# A minibinder against a proline-centred surface of a UPF0033 protein

A proline at the start of a helix is the landmark of this site on the UPF0033 domain-containing protein from Thermosynechococcus. Nonpolar side chains surround it, with charged and polar groups nearby. All structures here are predicted, and the changes in binding are computed from them rather than measured.

Target sequence: METLDLRGTPCPLNFVRTKLRLQQLPPQQPLEVWLDAGEPIEQVPDSLRMAGYEVLRIEPRQDYFALQVQRPA

Starting minibinder, 89 residues: SVFEEMERSFERFLESFKNFLKEAKELGYSKEQLLSAADAFTIMFEVRLKFIAKKGKSKSKRALELFEELLERFKEELERLIEEYAKQN

Backbone model:
């Protein structure tokens, strides 16, 4: 599973980069994204869902969040 | 106020897109990539406006009208900026 580290990247650029990377991946191939607490984890998952992506899981880590997301079939 | 927060978010996101375009010129982004990025900026701007409205508990007709106005203006500005980019490249 590919990992995209977006810690330190503010909204909206963190979502933009996630979407652009997902468009290069086949449907149903997961991407793991690392996001800071606060605005990033509060808003990027909702933005992904609105865009029609599938948010598979959100795992809290010690000082960030790991988000797993994919394009739908 | 909710209205002031929505206006500030419009300016913040628009400025962020302008900075993104500077990067796009350096990296040689295609028009297709710019349109996809603009769609992403617009989606997250809409999420941000919904968050501001929910947090402020403002569901008034005036707040909904500003929401719709700002979202439409945002889309129009991004289209204009992409067309300017296309003319220069």
């Amino acid at each position: 599973m590919e990992t995209l580290d977006l810690r330190g990247t503010p909204c909206p650029l963190n979502f933009v980069r996630t979407k652009l990377r997902l468009q290069q991946l086949p449907p149903q191939q997961p991407l793991e994204v690392w996001l800071d607490a606060g605005e990033p984890i509060e808003q990027v998952p909702d933005s992904l869902r609105m865009a029609g992506y599938e948010v598979l899981r959100i795992e809290p880590r010690q000082d960030y969040f790991a988000l797993q997301v994919q394009r739908p079939a | 106020s909710v209205f002031e927060e929505m206006e500030r978010s419009f300016e913040r996101f628009l400025e962020s897109f302008k900075n993104f375009l500077k990067e796009a010129k350096e990296l040689g982004y295609s028009k297709e990539q710019l349109l996809s990025a603009a769609d992403a900026f617009t989606i997250m701007f809409e999420v941000r406006l919904k968050f501001i409205a929910k947090k402020g508990k403002s569901k008034s007709k005036r707040a909904l009208e500003l929401f719709e106005e700002l979202l439409e203006r945002f889309k129009e500005e991004l289209e204009r900026l992409i067309e300017e980019y296309a003319k220069q490249n």

The binder's first and second helices meet over the proline, target P12, and the second supplies most of the interface. Each mutant is compared with its parent, the best design so far.

## The proline and its acidic neighbours

The first mutant combines F13Y, S36P and F41I. Binder F13 rests on target P12, binder F41 covers target P12 and V16, and binder S36 hydrogen-bonds to target K19 and Q23. Predicted affinity is about the same, and the parent stays. Y13 and I41 preserve the packing, but P36 cannot supply serine's hydrogen bonds. That loss may be offset as Y13 bonds to target E39 and binder R48 settles against target Q43.

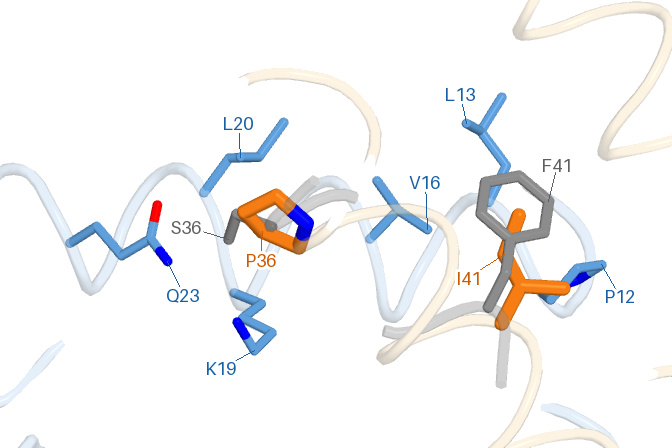
S36P and F41I near target P12, V16, K19 and Q23, with old side chains gray, new ones orange and target residues blue. In every panel, a dashed line is a polar contact in that particular model; the description keeps to bonds found in a majority of the models.

F51H replaces a second-helix ring that only grazes target E42 and Q43. The substitution leaves predicted binding essentially unchanged and is not kept. Histidine merely brushes target Q43, so neither ring seems to contribute much.

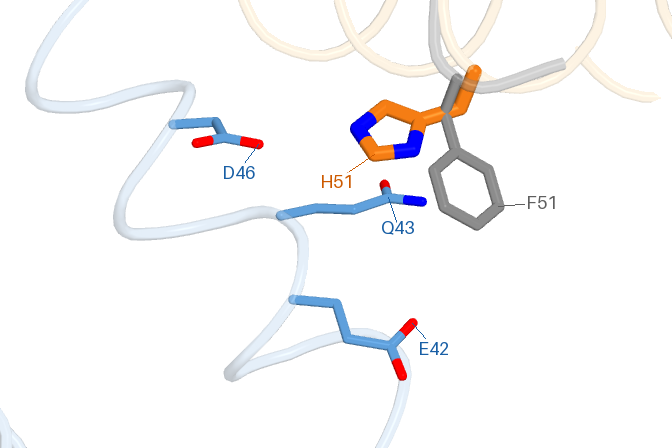
F51H beside target E42, Q43 and D46.

F13Y is next made alone, adding a hydroxyl to the first-helix ring on target P12. Predicted affinity holds level, so the parent stands. Tyrosine keeps the proline contact and hydrogen-bonds to target E39, while the backbone hydrogen bond between binder S36 and target K19 disappears. The new bond may do little more than replace bonds to water.

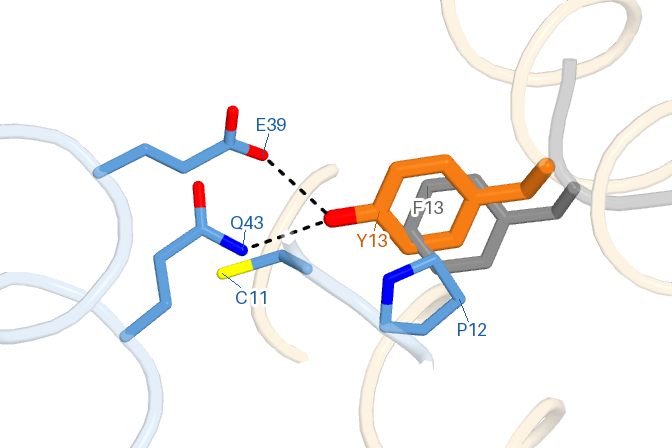
F13Y with target C11, P12, E39 and Q43.

## Beside target M50

In the second helix, E46H changes a glutamate lying against target M50. No real shift in affinity is predicted, and the substitution is dropped. Histidine lies against the same methionine, suggesting that this contact does not need a negative charge.

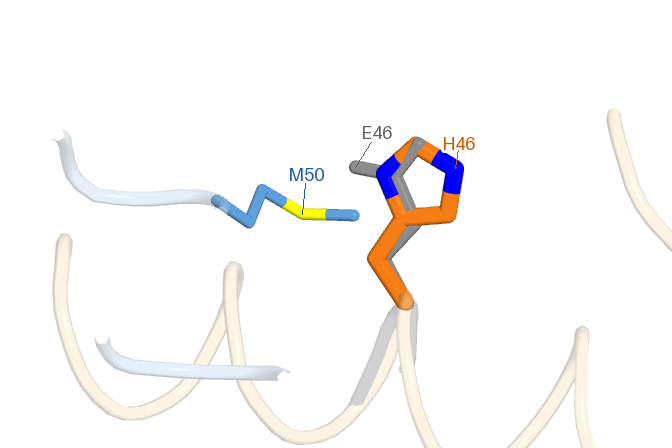
E46H next to target M50.

Another mutant joins D39H, E46L and K50F. Binder D39 forms a salt bridge with target K19, while binder E46 and K50 both lean on target M50. The combination is predicted to weaken binding and is discarded. L46 still meets the methionine, but H39 loses the salt bridge and F50 finds no lasting contact. Either loss could matter, and their effects cannot be separated here.

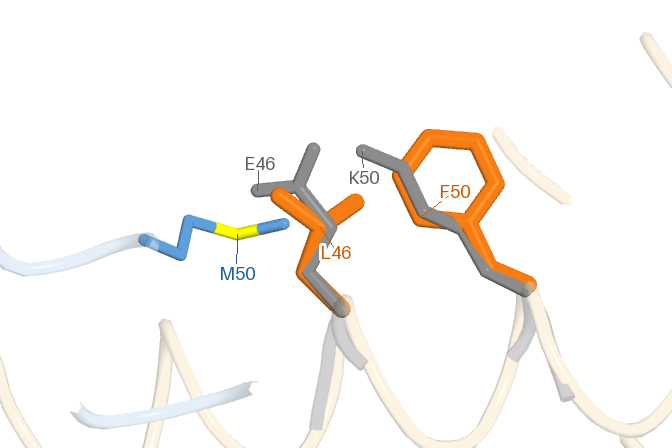
E46L and K50F with target M50.

## The first helix over target P12 and L13

F13Y and F51H return together with S16I. In the parent, binder F13 and S16 sit against target P12, and binder F51 skims target E42 and Q43. Predicted affinity is higher, and all three substitutions pass into the new parent.

Y13 stays on the proline and H51 remains peripheral, while I16 spans target P12 and L13. Binder F20 now reaches target V16, and binder F41 reaches target L13. Exchanging a small polar side chain for a branched hydrocarbon plausibly fills out this nonpolar cluster. F13Y and F51H are each neutral alone, but S16I is never tested separately, so the gain may depend on the combination.

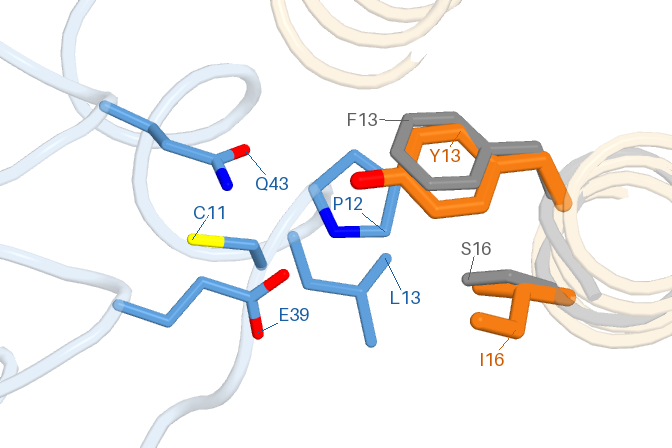
S16I and F13Y around target P12, L13 and E39.

## The middle of the second helix

I43T puts a smaller, more polar residue where binder isoleucine contacts target F15, S47, M50 and A51. The mutant roughly matches its parent in predicted affinity and is set aside. Threonine gives up target A51 but holds the rest, which is apparently enough, even though binder S36 also loses a hydrogen bond to target K19.

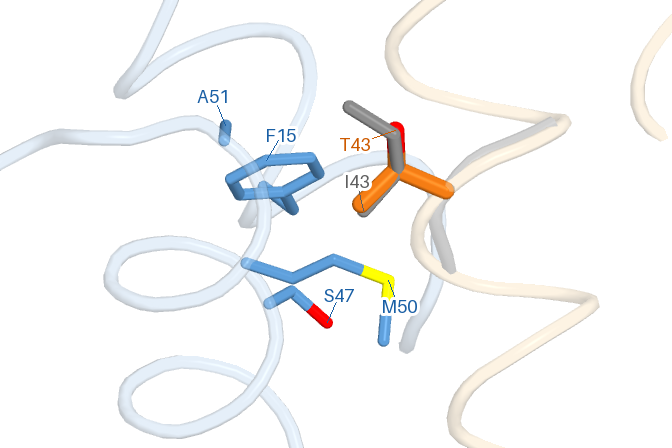
I43T among target F15, S47, M50 and A51.

E46R reverses the charge of the binder residue resting on target M50. This makes little difference to predicted binding, and glutamate is retained. Arginine touches the methionine too, probably because a stretch of side-chain carbon is all this contact requires.

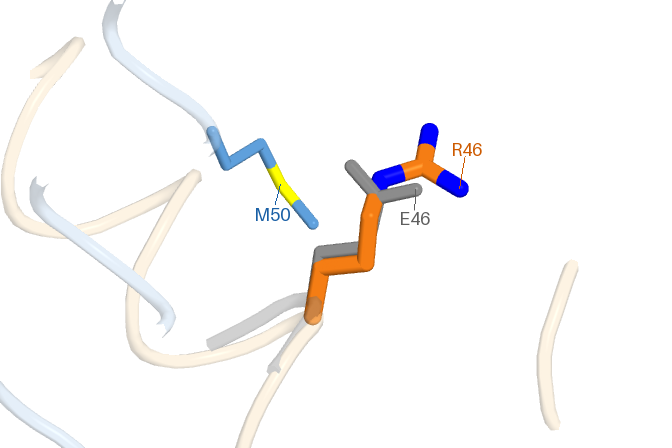
E46R alongside target M50.

## Along the target helix from P12 to Q24

F20A, S36Q and F41V arrive together. Binder F20 covers target L13 and V16, binder F41 covers those and target P12, and binder S36 hydrogen-bonds to target K19 and Q23. Predicted affinity scarcely moves, and the parent is kept. A20 and Q36 hardly reach the target, V41 retains only the proline, and binder D39 loses its salt bridge, although binder Y13 gains a bond to target E39. The contacts do not explain why so much loss is tolerated.

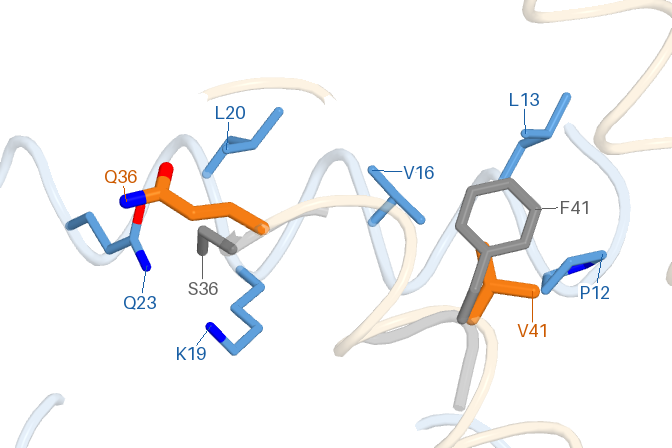
F41V and S36Q with target P12, L13, V16, L20 and Q23.

F41Y adds a hydroxyl to the binder ring seated on target P12, L13 and V16. Predicted affinity is far lower, so phenylalanine stays. Y41 loses target L13, and binder F20 comes away from target L13 and V16. Since mutants carrying the smaller isoleucine or valine hold their ground, lost packing seems an incomplete explanation. More likely, the hydroxyl crowds the cluster or is costly to bury without a partner.

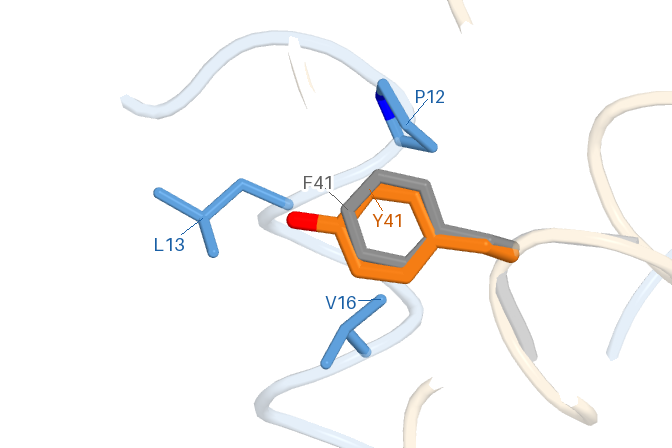
F41Y against target P12, L13 and V16.

A40L, I43V and E46N alter successive turns of the second helix. Binder A40 faces target F15, V16 and K19; binder I43 meets target F15, S47, M50 and A51; binder E46 touches target M50. Together they are predicted to weaken binding greatly, and none is carried forward.

L40 keeps alanine's partners, but V43 loses target S47 and A51, and N46 nearly leaves the methionine. Binder S36 loses hydrogen bonds to target K19 and Q23, and binder F20 leaves target V16, though binder Y13 bonds to target E39. Leucine may wedge the surfaces apart, but no mutant isolates it.

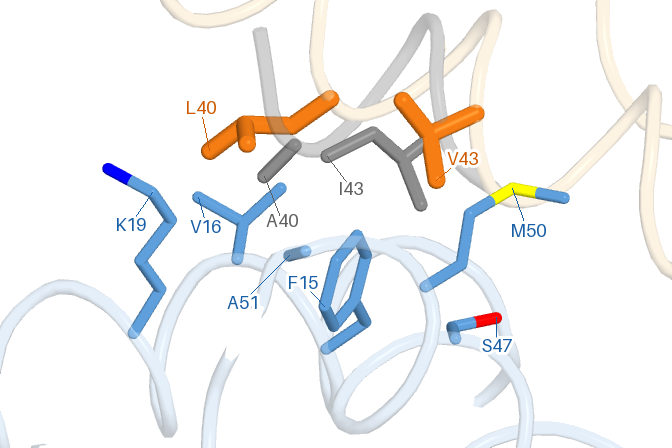
I43V and A40L with target F15, V16, K19, S47, M50 and A51.

F20M exchanges the first-helix ring on target L13 and V16 for a flexible chain. It is predicted to strengthen binding, and this mutant becomes the parent. M20 only brushes target L13, while binder Q33 comes to rest on target L20. Removing the ring might let the helices settle differently, but the contacts offer no clear explanation, and the earlier mutant containing A20 shows no gain.

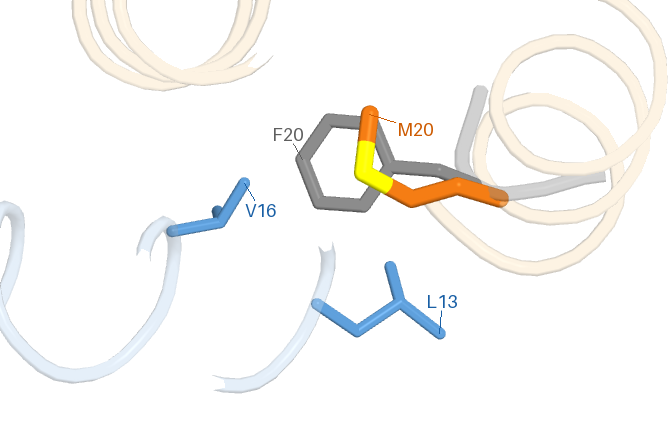
F20M near target L13 and V16.

Q33L makes the second-helix residue on target L20 nonpolar. With predicted affinity much as before, glutamine remains. Leucine keeps the contact, and binder S36 loses a hydrogen bond to target K19, perhaps cancelling any hydrophobic benefit.

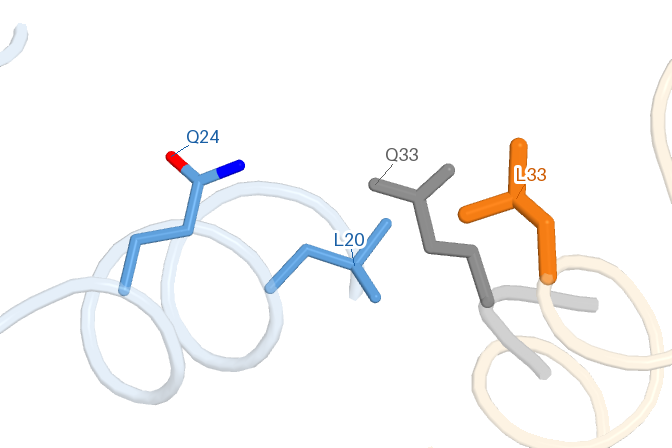
Q33L beside target L20 and Q24.

## Along the target helix from E39 to M50

R48K shortens a basic side chain in the second helix. Binder R48, paired with target E39 in the starting design, only grazes target E39 and Q43 in the present parent. Predicted affinity is higher with lysine, which is carried forward. K48 forms a salt bridge to target E39 as binder R12 gives up its own. Lysine may fit this spacing better, making the exchange of partners favorable.

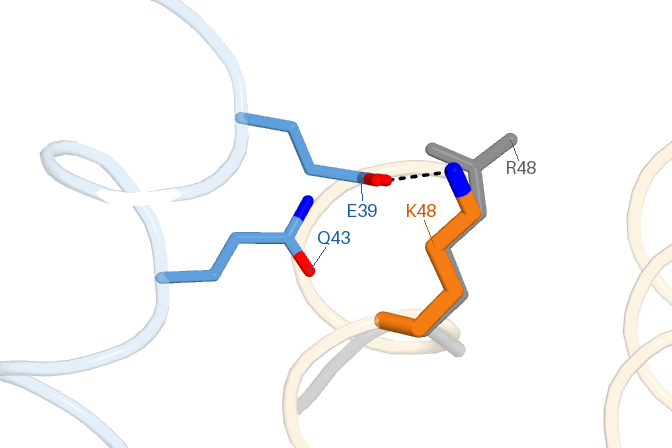
R48K with target E39 and Q43.

M44F places a ring where binder methionine nestles among target C11, P12, F15, Q43 and V44. Binding is predicted to be comparable, and methionine is kept. F44 holds these partners and adds target S47. Binder R12 and Y13 engage target E39 and binder M20 meets target L13, but binder V47 loses target Q43. Methionine probably fills this space adequately already.

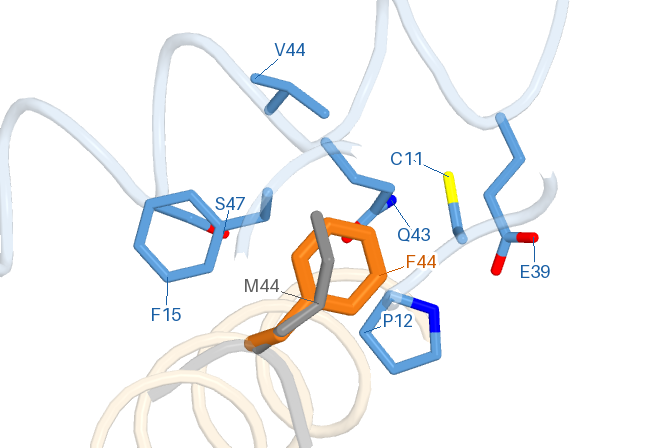
M44F among target C11, P12, F15, Q43, V44 and S47.

E46H is also combined with K61R and F67I. Binder E46 lies on target M50, whereas K61 and F67, in the binder's third helix, have no persistent target contact. Predicted affinity is similar, leaving the parent in place. H46 keeps the methionine contact and R61 and I67 stay out of the interface, which likely accounts for the lack of change.

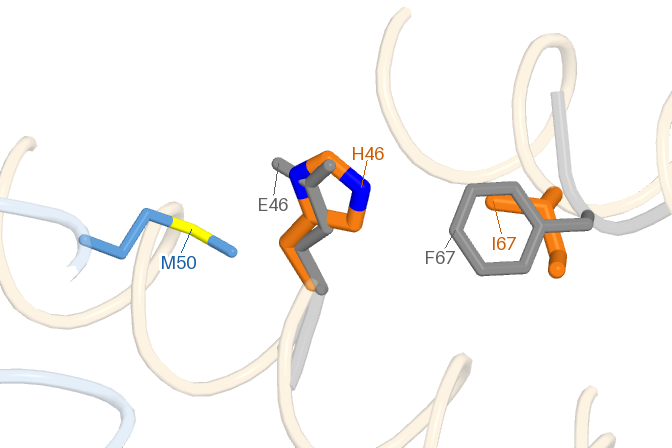
E46H and F67I, with target M50 shown.

## The interface as a whole

The best design is the parent established by R48K, which also carries F13Y, S16I, F20M and F51H. Its predicted affinity is far higher than that of the starting design, and its interface is modelled with confidence.

Final sequence: SVFEEMERSFERYLEIFKNMLKEAKELGYSKEQLLSAADAFTIMFEVKLKHIAKKGKSKSKRALELFEELLERFKEELERLIEEYAKQN

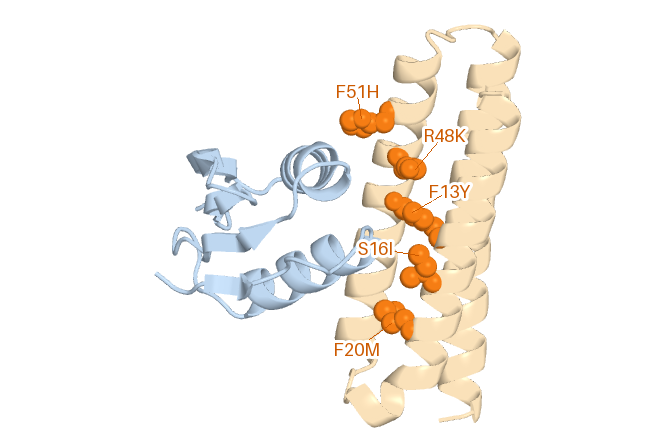
The final complex, with the target pale blue, the binder pale orange and side chains that differ from the start as orange spheres.

The predictions favor a continuous nonpolar cover over target P12, L13, F15 and V16. On the binder, that means an aromatic ring at 13, isoleucine at 16, a hydrocarbon side chain such as phenylalanine at 41, and a large hydrophobic residue at 44, with methionine preferred to phenylalanine at 20. Binder I43 and V47 extend the packing to target S47 and M50. Around this core, binder K48 pairs with target E39, while binder D39 and S36 engage target K19 through bonds that can sometimes be spared. Binder positions 33, 46 and 51 appear permissive.

The clearest thing to avoid is tyrosine at binder position 41. On the less certain evidence of combined substitutions, the predictions also favor keeping binder position 40 small and retaining the charged D39 and K50 over ring-bearing replacements.